# Variants of a minibinder against UbiX

The target was the flavin prenyltransferase UbiX from Aquificota.

Target sequence: MESFIVCITGASGSLYGIRTVQELSLRYKVFLVVSNGAYTVMEKELGISRDAFIKNLPENVEIYSEEQIDAPVASGSRFSSVKGVIVAPCSMGTLGAVANGISSNLIHRVVDVALKERKKVCLLVREMPYSLVHIENMRKFTLAGGIIAPASPGFYHRPESVDDIVNFVVGKLLDIFGVEHSLYRRWREDEDK

Starting binder sequence: NARRRRAALRYLRRFRRRMRRRFRRAGLDPSTPATQRKIDFAVFIFMQANPEKYTPDVMADYF

A model of the two together, with the target as the first chain:
Amino acid sequence: MESFIVCITGASGSLYGIRTVQELSLRYKVFLVVSNGAYTVMEKELGISRDAFIKNLPENVEIYSEEQIDAPVASGSRFSSVKGVIVAPCSMGTLGAVANGISSNLIHRVVDVALKERKKVCLLVREMPYSLVHIENMRKFTLAGGIIAPASPGFYHRPESVDDIVNFVVGKLLDIFGVEHSLYRRWREDEDK
Amino acid sequence: NARRRRAALRYLRRFRRRMRRRFRRAGLDPSTPATQRKIDFAVFIFMQANPEKYTPDVMADYF
């Protein structure tokens, strides 16, 4: 079964990562790594505790903490079936580490392995404003073969909810990996009835 | 506030129906436990993202 690795870090927008996992889990095995900072943001933004989040995951989602540096996803044997690596949302600290070859936790390790194995890896960055250091790190990551995708929702379909905004951003993210989805226009059409 | 609760539950039931249709179109059988868990996860996340509508009392009645 083909798989994706999804990492959720402590940038604002935990729902971007969660919705990505939801959509990918429809057709793929998902290996999910969630940082400690991500759980803090998830609780603040969504009211979801770590335990409740873990208990409610679908069966085909296998979850790891950032401390599990010996996890199977950290080894090349797992990567033969991996279609891609997604970090959503990606904190500026995570960007800095992976752009500069720092491998201090499982998320850094997974991104590092993806770059060296030439697997498609995308960081959904979220920050405002950007410093020059942030911009330079995005340049470095791009030169290393990674993809920077900002969490920059478009308003072309006149979003009516947070879900509409999240679905647009996640839909664009999935498009990068060629994953079929129907996240944005179909949602509003269903509400008209 | 009883009106708001009924409206929130109606919307949640419509959301669940939408998820069932989406998953069926994706080739998943909604009658299986595995697909039900995926639907339940989607519903859980949706409720948590809308805490003013889906208070603990509303969530308890749904589950």

All structures and outcomes were computed rather than measured, with each effect obtained by comparing predicted interfaces.

## 1. Leu28 to Lys and Phe44 to Met

The starting binder, the first template, had no reliable placement on the target, so neither its loop residue Leu28 nor Phe44 in helix 2 had known partners. Consider Leu28 to Lys with Phe44 to Met, which worsened predicted binding. Losing hydrophobic surface may have hurt, but the two edits could not be separated, and the variant also remained unplaced.

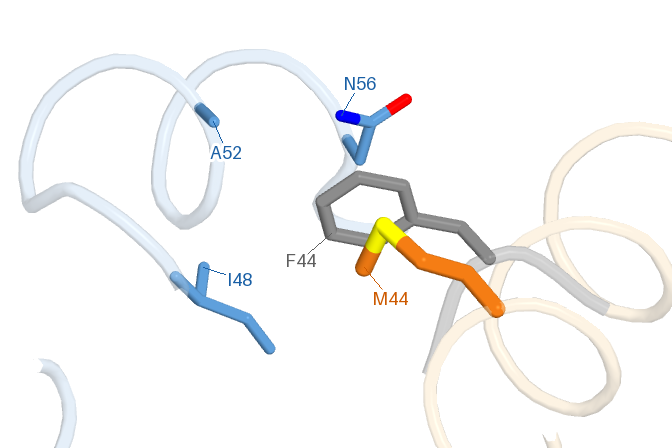
Binder Phe44 (gray) to Met (orange), with target Ile48, Ala52 and Asn56 in blue. Only one of the repeated predictions is pictured each time, with dashes for its possible hydrogen bonds; the text goes by what most predictions agree on, which may be fewer bonds.

## 2. Tyr11 to Phe and Ala34 to Leu

Binder Tyr11 lay in helix 1 and Ala34 in helix 2, both without assignable contacts. If they became Phe and Leu respectively, the binder was expected to bind less strongly than the template. Both edits increased hydrophobicity, but the binding position stayed uncertain and offered no explanation.

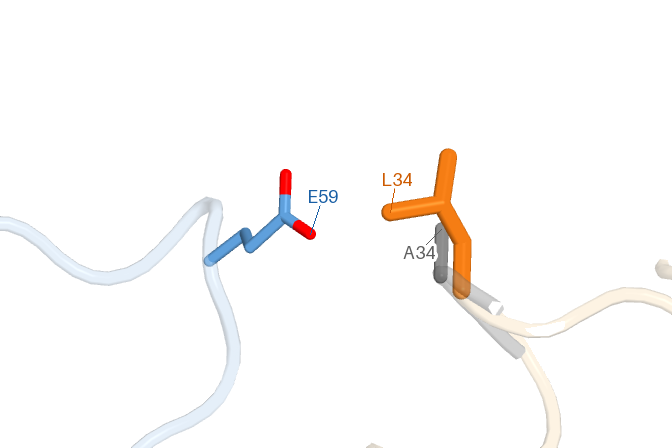
Binder Ala34 to Leu, shown with target Glu59.

## 3. Ala42 to Leu

What binder Ala42, in helix 2, touched was unknown. The Ala42 to Leu variant lost predicted affinity relative to the template. It found no dependable position either, suggesting that aliphatic bulk here was not enough to anchor the binder.

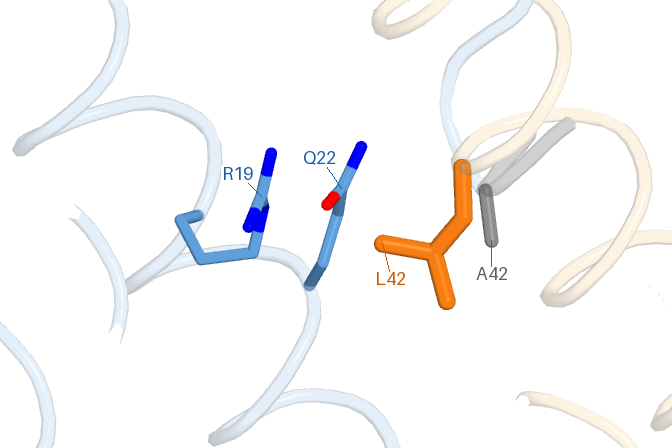
Binder Ala42 to Leu, with target Arg19 and Gln22.

## 4. Phe44 to Leu

Binder Phe44, still without defined partners, was edited alone. Predicted affinity following Phe44 to Leu turned out lower than the template's. The complex remained too uncertain to interpret, although Leu is also hydrophobic, so the size or flatness of the ring may have mattered.

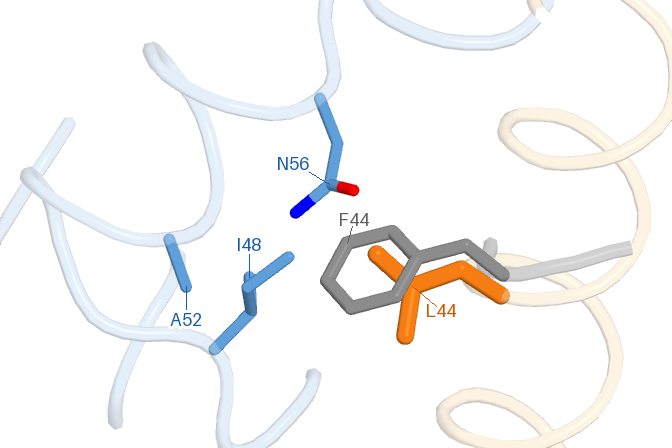
Binder Phe44 to Leu, with target Ile48, Ala52 and Asn56.

## 5. Arg37 to Asn and Ile45 to Met

Change: Arg37 to Asn and Ile45 to Met, at binder helix 2 positions with undetermined contacts. Predicted effect on the binder's hold: looser than the template's. No trustworthy arrangement emerged, and the cost could have come from the lost charge, the more flexible hydrophobic side chain, or both.

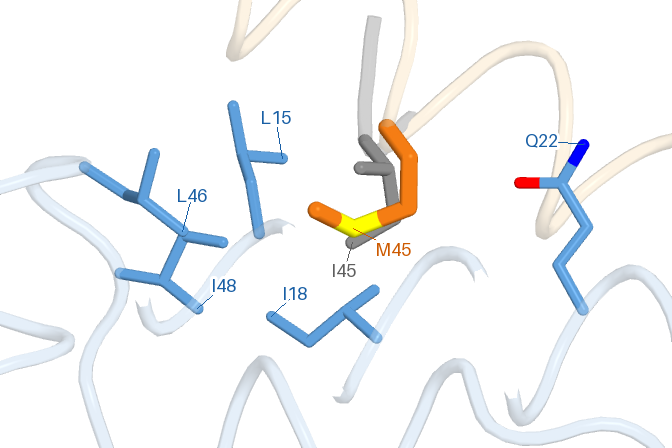
Binder Ile45 to Met, with target Leu15, Ile18, Gln22, Leu46 and Ile48.

## 6. Arg14 to Asn

Binder Arg14, in helix 1, had no established partner. Consider Arg14 to Asn, which left predicted binding about the same. Placement stayed unresolved, so this said little about the role of the charge, and the template was kept.

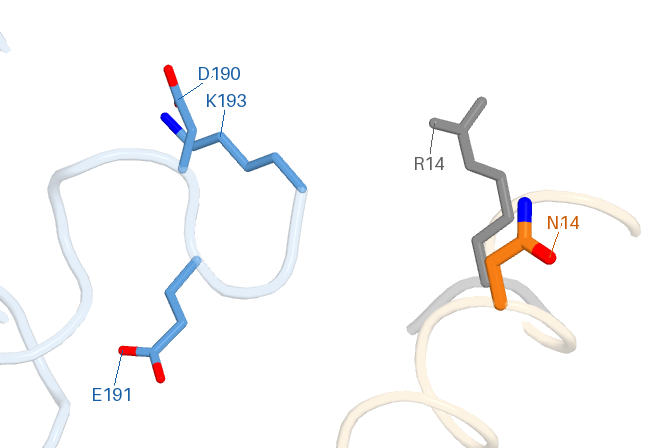
Binder Arg14 to Asn, with target Asp190, Glu191 and Lys193.

## 7. Arg22 to Ala

The contacts of binder Arg22, also in helix 1, were likewise uncertain. If it was shortened to Ala, the binder was predicted to bind less strongly. A long or polar side chain may have been useful here, but there was no reliable complex to show why. The starting design remained the template.

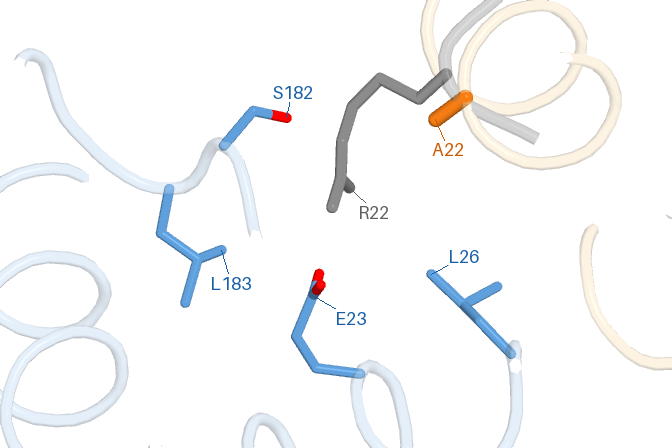
Binder Arg22 to Ala, with target Glu23, Leu26, Ser182 and Leu183.

## 8. Ala42 to Tyr

Binder Ala42 offered only a methyl group, with no identifiable partner. The Ala42 to Tyr variant gained predicted affinity and became the template.

The binder now took a defined position, with Tyr42 lying against target Gln22 and hydrogen bonding to Glu23 on the same target helix. Since Leu had done worse than Ala, the benefit probably came from combining a flat ring with a polar tip, rather than from bulk alone.

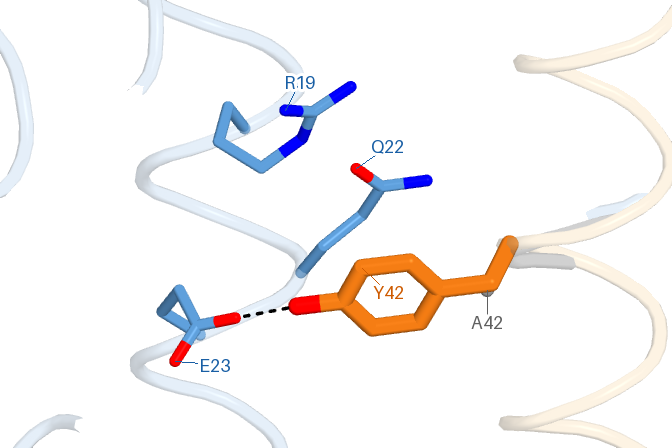
Binder Ala42 to Tyr, with target Arg19, Gln22 and Glu23.

## 9. Arg22 to Tyr

In the new template, binder Arg22 formed a salt bridge with target Glu23 and a hydrogen bond to target Ser182. Computed affinity following Arg22 to Tyr turned out higher, and the edit was carried forward.

Tyr22 hydrogen bonded to target Glu23 and rested against Glu23, Ser182 and Trp187. Binder Phe15 and Met19 also met target Trp187, while binder Arg18 reached target Arg188. Tyr apparently preserved a polar link while adding packing surface, neither of which Ala could supply.

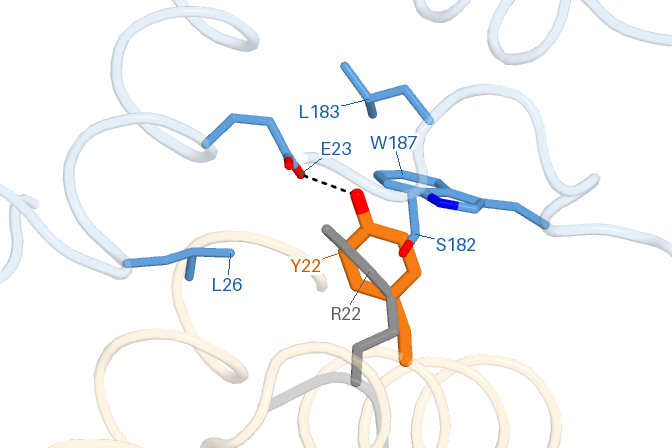
Binder Arg22 to Tyr, with target Glu23, Leu26, Ser182, Leu183 and Trp187.

## 10. Tyr42 to Ala

Change: binder Tyr42 to Ala, removing a side chain that by now touched target Gln22, Leu26 and Trp187 and hydrogen bonded to Glu23 and the backbone of Gln22 and Glu23. Predicted effect on the binder's hold: far looser.

Ala42 only grazed target Gln22. Binder Phe41 and Ile45 also lost interactions with that residue, and binder Lys38 lost its hydrogen bond to the target Ser25 backbone. New contacts from binder Tyr22 and Lys38 to target Leu26 did not compensate. Tyr42, which stayed in the template, seemed to seat the surrounding helix.

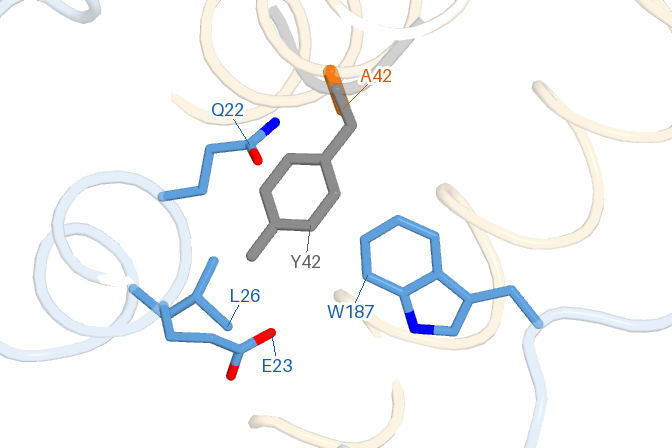
Binder Tyr42 to Ala, with target Gln22, Glu23, Leu26 and Trp187.

## 11. Ala26 to Met and Phe46 to Asp

Binder Ala26, in helix 1, hydrogen bonded through its backbone to target Arg27, while Phe46, in helix 2, scarcely reached target Asp163. Consider Ala26 to Met with Phe46 to Asp, which greatly improved predicted binding. Both edits entered the template.

Met26 kept the backbone bond and added packing against target Leu26 and His181. Asp46 formed a salt bridge with target Arg188, although it sat near the like charge of Asp163. Elsewhere, binder Phe44 met target Ala52, binder Gln48 met target Leu46, and binder Asn50 hydrogen bonded to target Asp163. Better hydrophobic coverage and the charge pair may both have helped, but neither edit was tested alone.

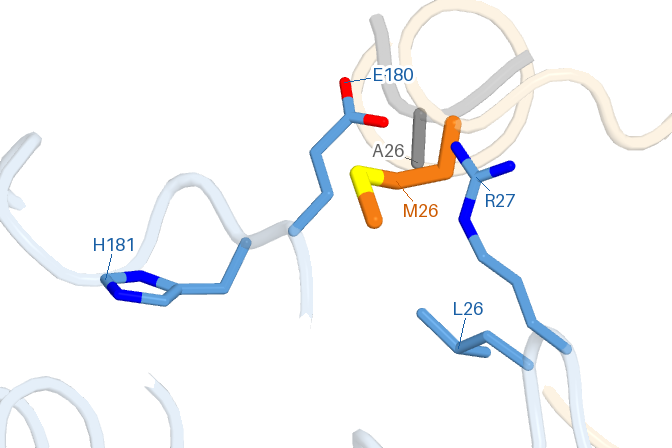
Binder Ala26 to Met, with target Leu26, Arg27, Glu180 and His181.

## 12. Tyr42 to Lys

Binder Tyr42 still lay against target Gln22, Leu26 and Trp187 with its hydrogen bonds intact. If it was replaced by Lys, the binder was expected to bind less strongly, so the template stood.

Lys42 touched target Gln22 and formed a salt bridge with Glu23, but approached the positive target Arg19. Despite some new contacts elsewhere, binder Phe15 and Met19 lost their packing with target Trp187. A charge pair apparently could not replace the ring's broad surface and the hydrogen bonds to the target backbone.

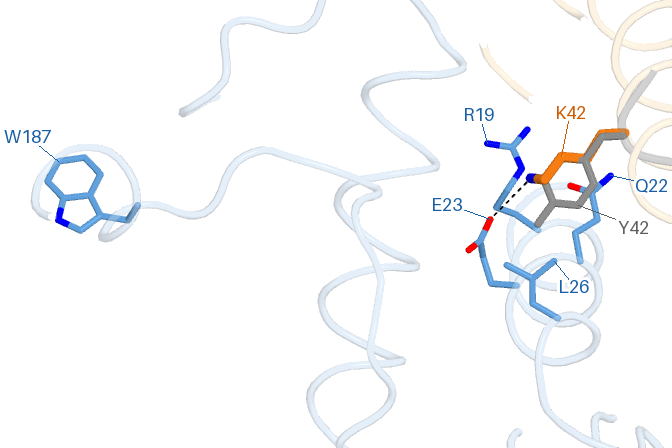
Binder Tyr42 to Lys, with target Arg19, Gln22, Glu23, Leu26 and Trp187.

## 13. Lys38 to Arg

Binder Lys38, in helix 2, hydrogen bonded to the target Ser25 backbone and leaned on target Pro58. The Lys38 to Arg variant lost modelled affinity and was set aside.

Arg38 kept the hydrogen bond but lay against target Leu26 instead of Pro58. With the charge unchanged, the bulkier guanidinium group may simply have fitted less well beside the target loop.

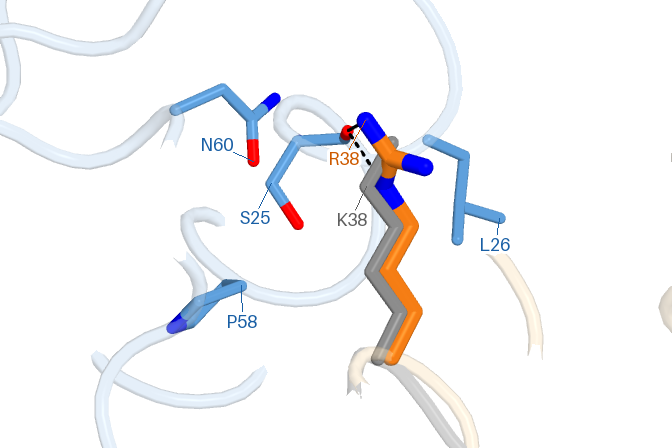
Binder Lys38 to Arg, with target Ser25, Leu26, Pro58 and Asn60.

## 14. Phe41 to Tyr

Binder Phe41, in helix 2, nestled among target Gln22, Phe53, Asn56, Leu57 and Pro58. Predicted affinity following Phe41 to Tyr turned out far lower, and the template kept Phe.

Tyr41 no longer touched target Phe53, and binder Lys38 came away from target Pro58. The pocket probably had neither room nor a partner for the hydroxyl, a group that is costly to bury without a hydrogen bond.

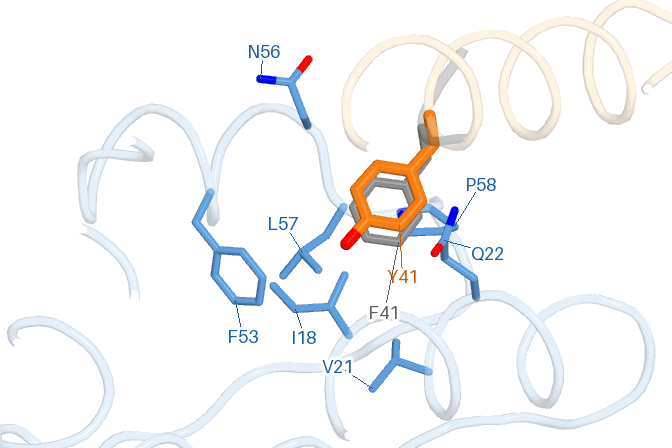
Binder Phe41 to Tyr, with target residues including Gln22, Phe53, Asn56, Leu57 and Pro58.

## 15. Gln48 to Ala

Change: Gln48 to Ala in binder helix 2, where Gln lay against target Leu46 and Ile48. Predicted effect on the binder's hold: tighter. This variant became the template.

Ala48 retained both partners. Binder Phe44 now reached target Phe53, binder Arg37 met target Pro58, and the backbone of binder Asp61 hydrogen bonded to target Lys55. Removing a polar amide from this hydrophobic patch plausibly let the helix settle closer.

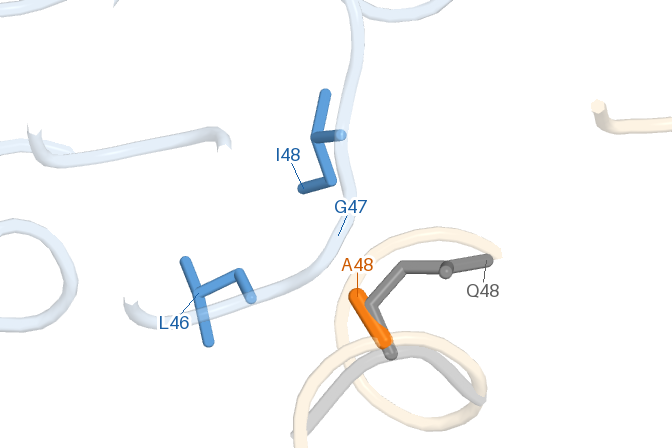
Binder Gln48 to Ala, with target Leu46, Gly47 and Ile48.

## 16. Tyr62 to Phe

Binder Tyr62, in helix 3, hydrogen bonded through its backbone to target Asn56. Consider Tyr62 to Phe, which left computed binding essentially unchanged. Phe62 made the same backbone bond, suggesting that the hydroxyl contributed little. The template kept Tyr.

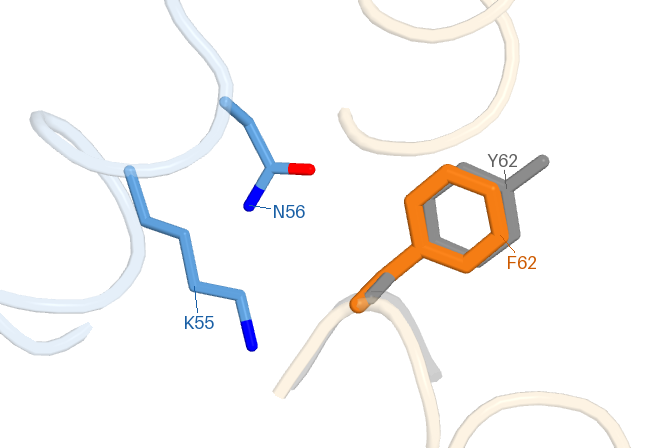
Binder Tyr62 to Phe, with target Lys55 and Asn56.

## The resulting design and what the target wants

Variant 15 was the best overall, carrying Arg22 to Tyr, Ala26 to Met, Ala42 to Tyr, Phe46 to Asp and Gln48 to Ala. It ranked far above the start, and its interface was predicted with confidence.

Final binder sequence: NARRRRAALRYLRRFRRRMRRYFRRMGLDPSTPATQRKIDFYVFIDMAANPEKYTPDVMADYF

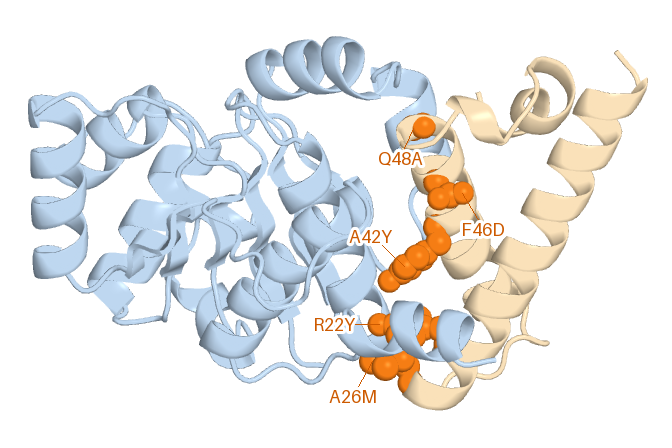
The final complex, with the target pale blue, the binder pale orange and side chains that differ from the start as orange spheres.

The predictions favored aromatic side chains matched to their surroundings. Tyr suited binder positions 22 and 42, where it could both pack and hydrogen bond to target Glu23. Position 41 preferred Phe, whose plain ring fitted among target Gln22, Phe53 and Pro58.

Around these, the favored design placed nonpolar side chains on the target's hydrophobic patches. Binder Phe23, Met26 and Leu28 gathered at target Leu26, binder Ile45 met target Ile18, and binder Phe44 covered target Ile48, Ala52 and Phe53. A small Ala suited binder position 48. Polar links joined binder Arg18 to target Asp190, binder Asn50 to target Asp163, and binder Arg37 to the backbone of target Lys55 and Leu57. Met26 and Asp46 were supported only as a pair, and the Asp46 salt bridge was absent from the final model.

On the binder, the predictions argued most strongly against Tyr at 41 and Ala at 42. They also disfavored Lys at 42 and Arg at 38 and, in designs of uncertain placement, Ala at 22 and Leu at 42 or 44.